Client: The target is a pectinesterase inhibitor domain-containing protein from Lupinus: MASRMHATILLMTCFVLLAQCAKLENTEEKGNDLITETCKNTLHSQTCISSLTSVPGSNTADPKGLAKIAINVTLAEGSKILAYVHELKSSDESKKSDISSVLNDCDEEYTEAMENLKESATALDKGDYKKVNMLLSTAMTNGNTCEEGFKDLEITSPLTKRNSYFSELCSNVLAITKLLA

The starting minibinder is: KLSIEEYKEERQKKREFLRLIKEVGDKIPDDMDELEAALKKIDAENPTQAQKVDALKQWYKDYEAR

In silico complex, binder last:
């Protein structure tokens, strides 16, 4: 009688432990599935997946955490672009008057984009998702306006790939944030 | 191709428009959907950035009077 009760208790304990292990594994798989599923809602799913998965801990983030990671990745890219704009402004090529005018505007546009992204991180923490959407839409327009300047003056843009990638990151934040509202 | 002077003016007005959107949005957080609809209409009906700025200023003035 005691040995049958011991075996029954062991079997019930094993089932509980196995269910808890499966729940933990399912949580991590759901975290990775959450990134994939979230990024399906974006126009740039490969950029969305690669940018989010590049951040340690992204596979365990909840939807609000993914939005925060996406904003921070976008901030980091905007900072790199702004630094590159400053490098271009100091080069011999910037001495041509038309390109120097576009580079000055790109400097202003990305400076404002960085301010908008920083403010959006604060708005996200407060749960003000409509403000996040407005600020990200504005940041995306800032980057696109930089690229449009080269087109408007018929200058070959040295920033096309960087501006395009920044725009994709902003678009992804917009799509991810709309899932929270 | 814009002249350099036309380019500078358009960009200054576009930046003014974007800043005004942010200012208005900060003042009407409960009506952001209405602002979004107004911005679509302003964009469609106003070909220049200067006209877009003026239209948004007038829209917000009318909103405040409600």
């Amino acid at each position: 009688m005691a040995s049958r009760m011991h075996a029954t208790i062991l079997l019930m304990t094993c089932f509980v432990l196995l269910a808890q292990c499966a729940k933990l594994e399912n949580t991590e798989e759901k975290g990775n599935d959450l990134i994939t599923e979230t990024c399906k809602n974006t126009l740039h799913s490969q950029t969305c997946i690669s940018s989010l998965t590049s951040v340690p801990g992204s596979n365990t983030a909840d939807p609000k955490g993914l939005a925060k990671i996406a904003i921070n990745v976008t901030l980091a890219e905007g900072s790199k672009i702004l630094a590159y704009v400053h490098e271009l402004k100091s080069s011999d090529e910037s001495k041509k008057s038309d390109i120097s005018s576009v580079l000055n505007d790109c400097d202003e546009e990305y400076t404002e984009a960085m301010e908008n992204l920083k403010e959006s991180a604060t708005a996200l923490d407060k749960g003000d998702y409509k403000k996040v959407n407005m600020l990200l839409s504005t940041a995306m327009t800032n980057g696109n306006t930089c690229e449009e300047g080269f087109k408007d003056l018929e200058i070959t843009s040295p920033l096309t790939k960087r501006n395009s990638y920044f725009s994709e990151l902003c678009s992804n934040v917009l799509a991810i944030t709309k899932l929270l509202a | 191709k814009l002249s350099i002077e036309e380019y500078k003016e358009e960009r200054q007005k576009k930046r003014e428009f974007l800043r005004l959107i942010k200012e208005v949005g900060d003042k009407i957080p409960d009506d952001m959907d209405e602002l979004e609809a107004a911005l679509k209409k302003i964009d469609a009906e106003n070909p220049t950035q200067a006209q877009k700025v003026d239209a948004l200023k007038q829209w917000y003035k009318d909103y405040e009077a409600r």

Consultant: All structures and outcomes here come from computation, not experiment.

Client: Is the candidate with binder edits L2D and K8Y predicted to improve on the start?

Consultant: No, it is a large step backward. Leu2 originally touches the target's Asp152, their backbones hydrogen-bonded, while Lys8 grazes its Ser101. The candidate cannot be placed reliably, so its contacts offer no explanation.

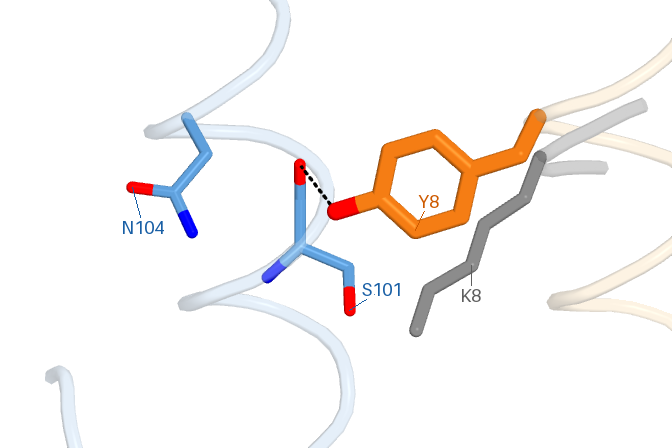
K8Y near target Ser101 and Asn104, with the old side chain gray, the new orange and target residues blue. Here and below, any dashes link polar atoms that lie close in one sampled model; a bond that most other predictions lack is treated as absent in the text.

Client: What is the verdict on K14Y with L18Y?

Consultant: Unfavourable; predicted binding falls sharply. Tyr14 gains a hydrogen bond to target Glu109 but loses lysine's bonds to target Thr145 and Glu148. Tyr18 keeps only Thr141 of leucine's target partners, Thr138 and Thr141. The bulky rings may fit this patch poorly.

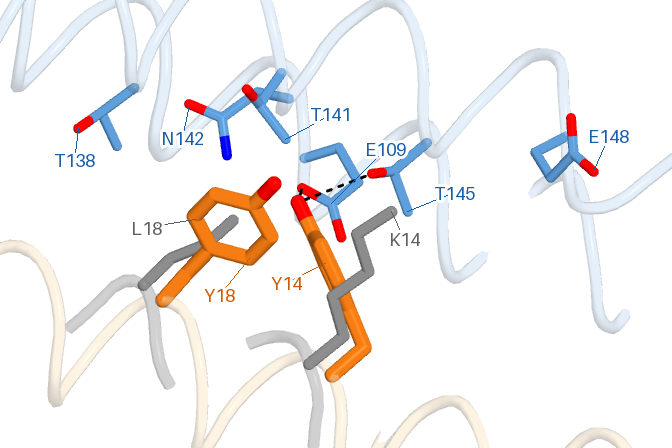
K14Y and L18Y with target Glu109, Thr138, Thr141, Thr145 and Glu148.

Client: Do I4M and K14L weaken or strengthen binding?

Consultant: Neither; predicted binding is steady, so the start remains the working design. Met4 touches target Ser101 as well as Asp98. Leu14 still rests against target Thr145 but cannot make lysine's polar bonds. Either those are dispensable here or methionine compensates.

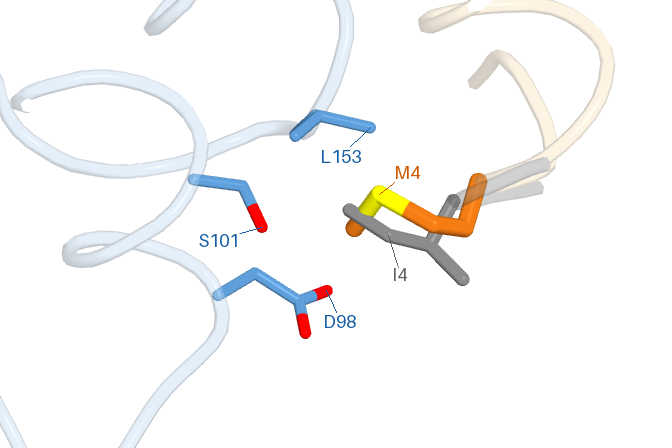
I4M beside target Asp98, Ser101 and Leu153.

Client: Are I4S, Y7I and R19K together an improvement or a regression?

Consultant: A large predicted regression, with no dependable placement. The edits shrink Ile4, which touches target Asp98, remove Tyr7's broad contact around target Asp105, and shorten Arg19, which pairs with target Glu112. Any of these could matter.

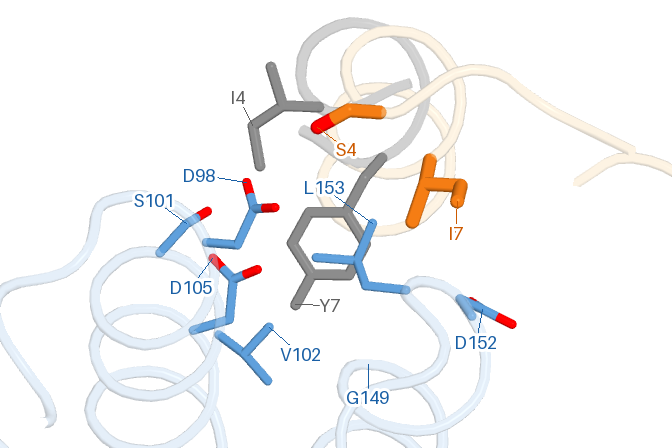
Y7I and I4S near target Asp98, Val102, Asp105 and Leu153.

Client: Is K1S with M32K a gain or a loss?

Consultant: A loss, as modelled. Ser1 adds a hydrogen bond to its target neighbour Glu154. Lys32 keeps methionine's contacts with target Lys130 and Met134 and adds Lys131, so crowded positive charges may be the cost.

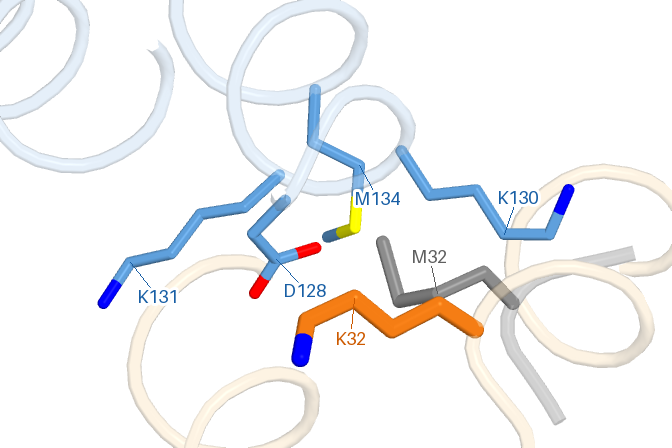
M32K beside target Lys130, Lys131 and Met134.

Client: Do R15E and L18F leave binding intact?

Consultant: No, they impair predicted binding. Arg15 forms salt bridges with target Asp105 and Glu108, whereas Glu15 brings a like charge near Glu108, probably repelling it. Phe18 also loses target Thr138, and binder Lys22 its bridge to target Glu119.

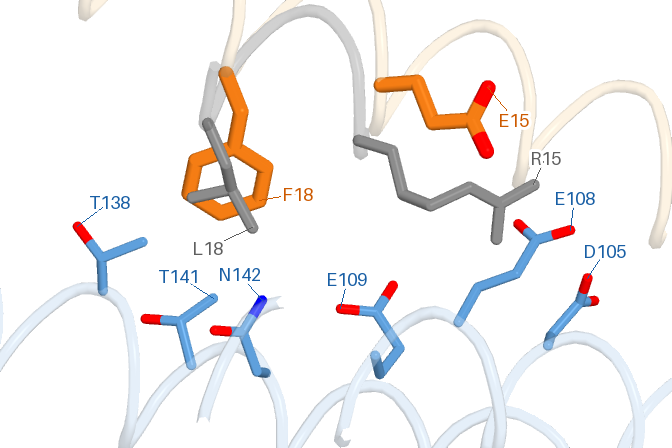
R15E and L18F with target Asp105, Glu108, Thr138 and Thr141.

Client: Are K1E and R15T predicted to improve on the working design?

Consultant: No, they are a step backward. Glu1 gains backbone hydrogen bonds to target Asp152 and Glu154, but sits near the latter's negative charge. Thr15 scarcely reaches the target's acids, so losing arginine's salt bridges is again a plausible cause.

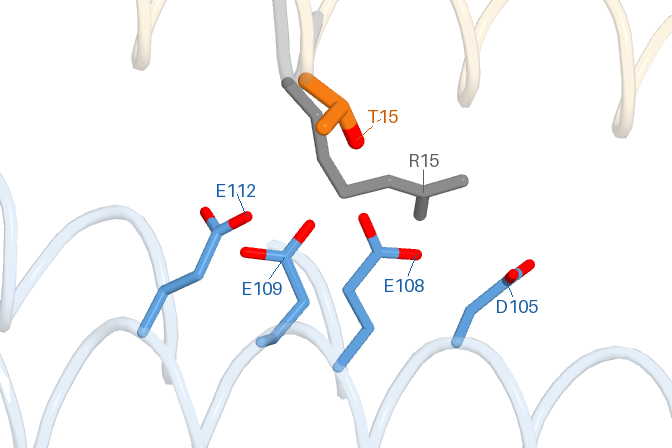
R15T near target Asp105, Glu108, Glu109 and Glu112.

Client: What verdict do R11P and M32W get?

Consultant: Very unfavourable for predicted binding, and the candidate's position is uncertain. Arg11's salt bridge to target Asp152 cannot survive, and proline may distort the binder's first helix. Tryptophan also adds bulk where Met32 meets target Lys130 and Met134.

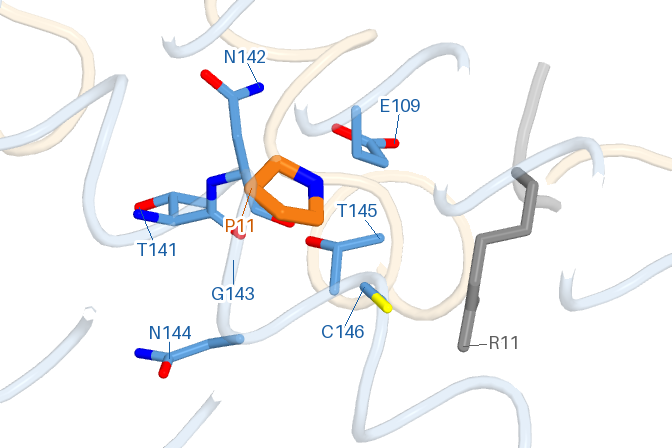
R11P laid onto the earlier design's pose, near target Glu109, Thr141 and Thr145.

Client: Do Y7D, G25A and V53I weaken or strengthen binding?

Consultant: They strengthen predicted binding, and this becomes the working design. Asp7 trades tyrosine's broad contact for a spot beside the like-charged target Asp152, which hardly explains a gain. Ala25 brushes target Met134 and may steady the helix, while Ile53 makes no lasting target contact. Elsewhere, binder Lys8 gains a hydrogen bond to target Ser101. No single edit can be credited.

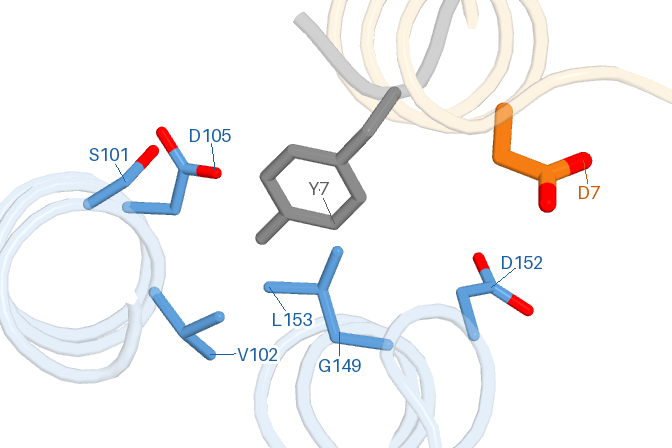
Y7D among target Ser101, Asp105, Asp152 and Leu153.

Client: Is D7K with K8Y an improvement or a regression?

Consultant: A predicted improvement, and both edits carry forward. Lys7 still touches target Asp152, presumably without aspartate's repulsion. Tyr8 gives up the bond to target Ser101 and only skims target Asp105, which now hydrogen-bonds to binder Gln12. K8Y is thus tolerable here, despite its earlier showing with L2D.

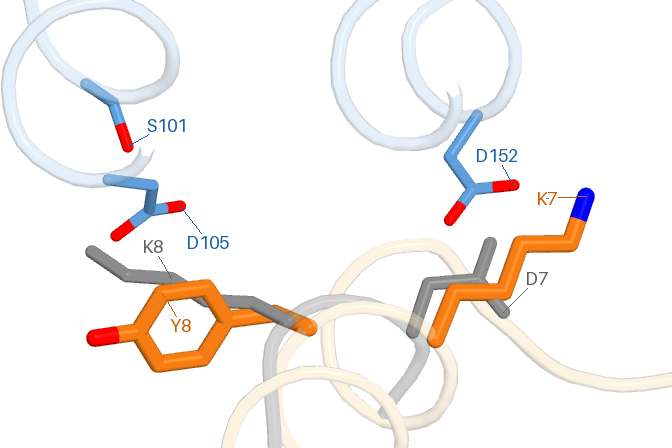
D7K and K8Y with target Ser101, Asp105 and Asp152.

Client: Is R11Y with K22I a gain or a loss?

Consultant: Seemingly a wash in the predictions, so neither is kept. Tyr11 replaces salt bridges to target Asp105 and Asp152 with close packing and a hydrogen bond to target Thr145's backbone. Ile22 abandons target Asn116, Glu119 and Leu135 for Thr138. The binder shifts, and new bonds from its Lys7 and Tyr8 to target Glu154 and Asp105 may compensate.

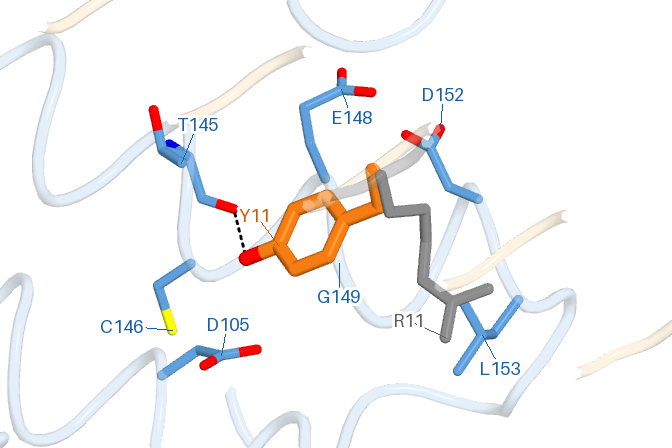
R11Y near target Asp105, Thr145 and Asp152, with the old binder laid onto the new pose.

Client: Do K7D, K22N and E36Y leave binding intact?

Consultant: No, predicted binding suffers badly, and no trustworthy arrangement emerges. The edits remove the charges that pair Lys22 with target Glu119 and Glu36 with target Lys130, and restore an acid at the position facing target Asp152. These costs may add up.

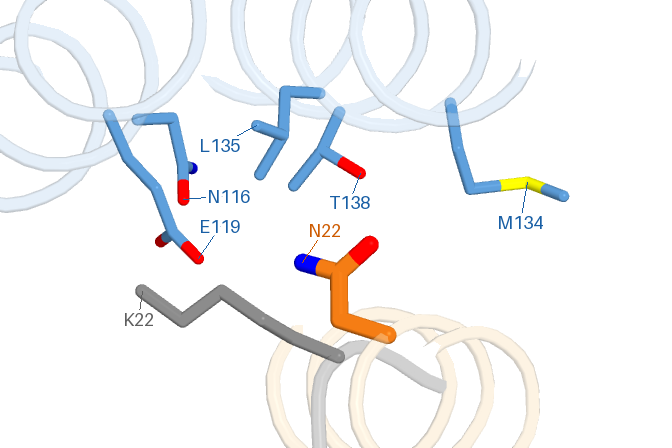
K22N near target Asn116, Glu119 and Leu135.

Client: Is R11Q with L18H expected to beat the working design?

Consultant: No, it falls far behind, with its placement unresolved. Glutamine lacks Arg11's charge for target Asp105 and Asp152, and histidine puts a polar ring where Leu18 nestles against target Thr138 and Thr141. Since the Tyr11 candidate holds level, lost charge may not be the whole story.

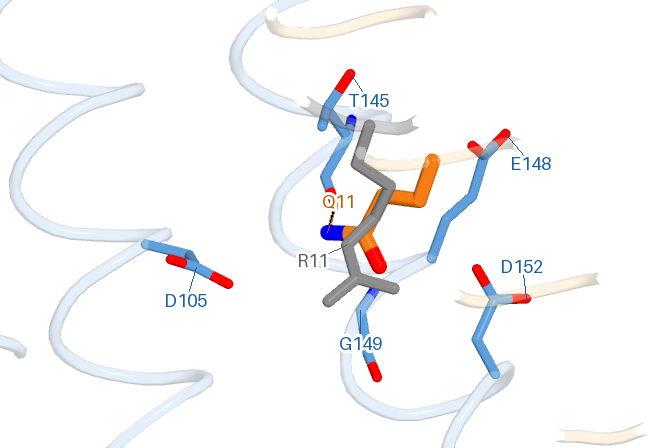
R11Q among target Asp105, Thr145, Glu148 and Asp152.

Client: How do you judge S3T with K14R?

Consultant: Favourably; predicted binding goes up, and both join the working design. Arg14 keeps lysine's contact with target Thr141 and bridge to target Glu148, and restores the starting design's hydrogen bond to target Thr145. Position 3 has no stable target contact either way, so arginine's longer reach is the likelier explanation, though it is not isolated.

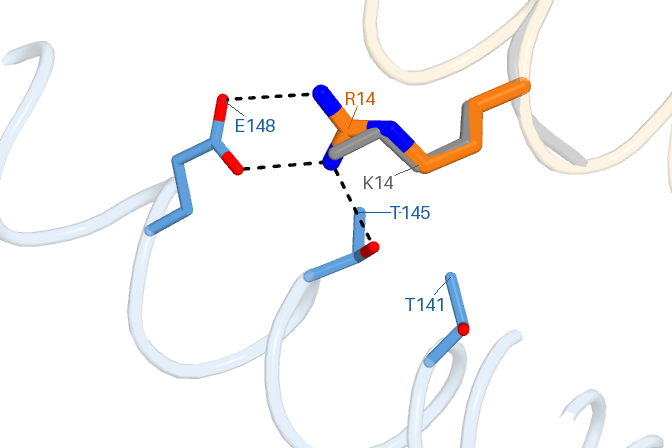
K14R beside target Thr141, Thr145 and Glu148.

Client: Do R14Q, D26N and D33E weaken or strengthen binding?

Consultant: They greatly weaken predicted binding, leaving no reliable model of the complex. The amides cannot reproduce the salt bridges from Arg14 to target Glu148 and Asp26 to target Lys131. Glu33 retains the charge Asp33 offers target Lys130, but is longer. The effects cannot be separated.

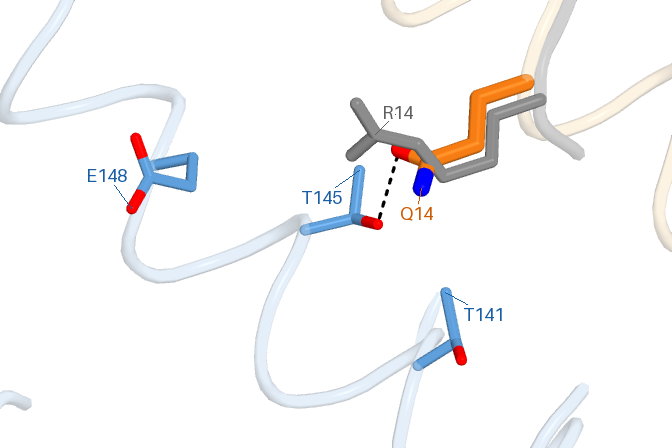
R14Q beside target Thr141, Thr145 and Glu148.

Client: Is R15K with R19Q an improvement or a regression?

Consultant: A severe predicted regression, without a clear binding position. Arg15 bridges the target's Glu108, Glu109 and Glu112, and Arg19 also pairs with Glu112. Lysine probably spans that cluster less well than arginine's broad charged tip, and glutamine is neutral.

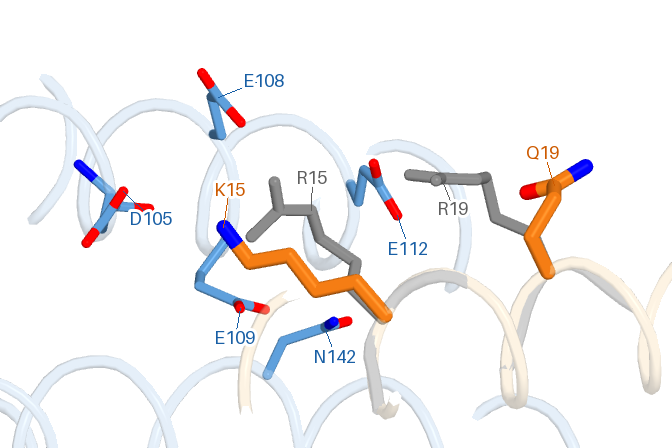
R15K and R19Q laid onto the earlier design's pose, near target Glu108, Glu109 and Glu112.

Client: Is R19N with D33R a gain or a loss?

Consultant: A heavy predicted loss, and the new contacts are uncertain. Asn19 forfeits the salt bridge to target Glu112, while Arg33 reverses the charge facing target Lys130, plausibly turning attraction into repulsion.

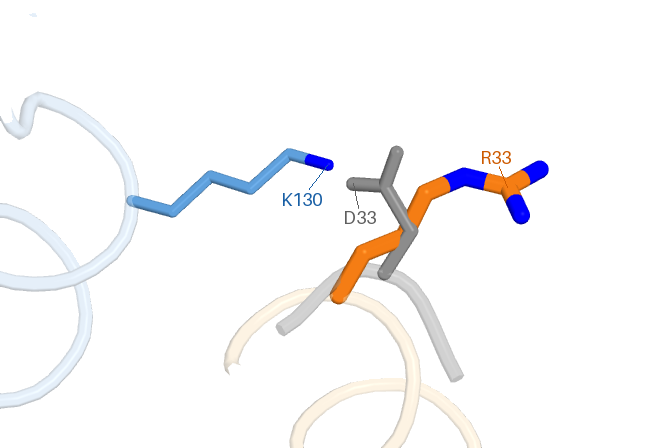
D33R beside target Lys130.

Client: Which design comes out best overall?

Consultant: The one carrying S3T, Y7K, K8Y, K14R, G25A and V53I relative to the start. It is predicted to bind far better, with a confidently modelled interface: KLTIEEKYEERQKRREFLRLIKEVADKIPDDMDELEAALKKIDAENPTQAQKIDALKQWYKDYEAR

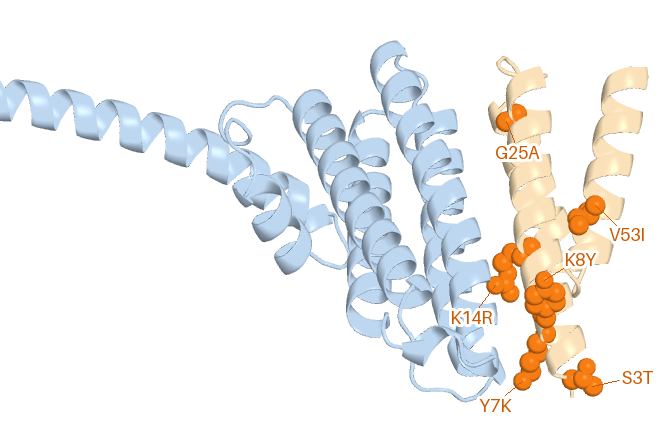
The final complex, with the target pale blue, the binder pale orange and side chains differing from the start as orange spheres.

Client: What does this target want from a binder?

Consultant: The predictions favour positive side chains along the binder's first helix, facing the target's acids: Arg11 for Asp105 and Asp152, Arg14 for Glu148, Arg15 and Arg19 for the cluster around Glu112, and Lys22 for Glu119. Lysine also seems preferable to aspartate at position 7. Binder Leu18 and Ile21 supply aliphatic packing against target Thr138, Thr141 and Met134, while binder Asp26, Asp33 and Glu36 complement target Lys130 and Lys131.

Some candidates hold level with uncharged residues at 11, 14 or 22, so not every salt bridge looks essential. The predictions discourage replacing Arg15 or Arg19, rings at 18, proline within the first helix, and positive charge at 32 or 33. Because every candidate combines edits, each of these preferences remains an inference.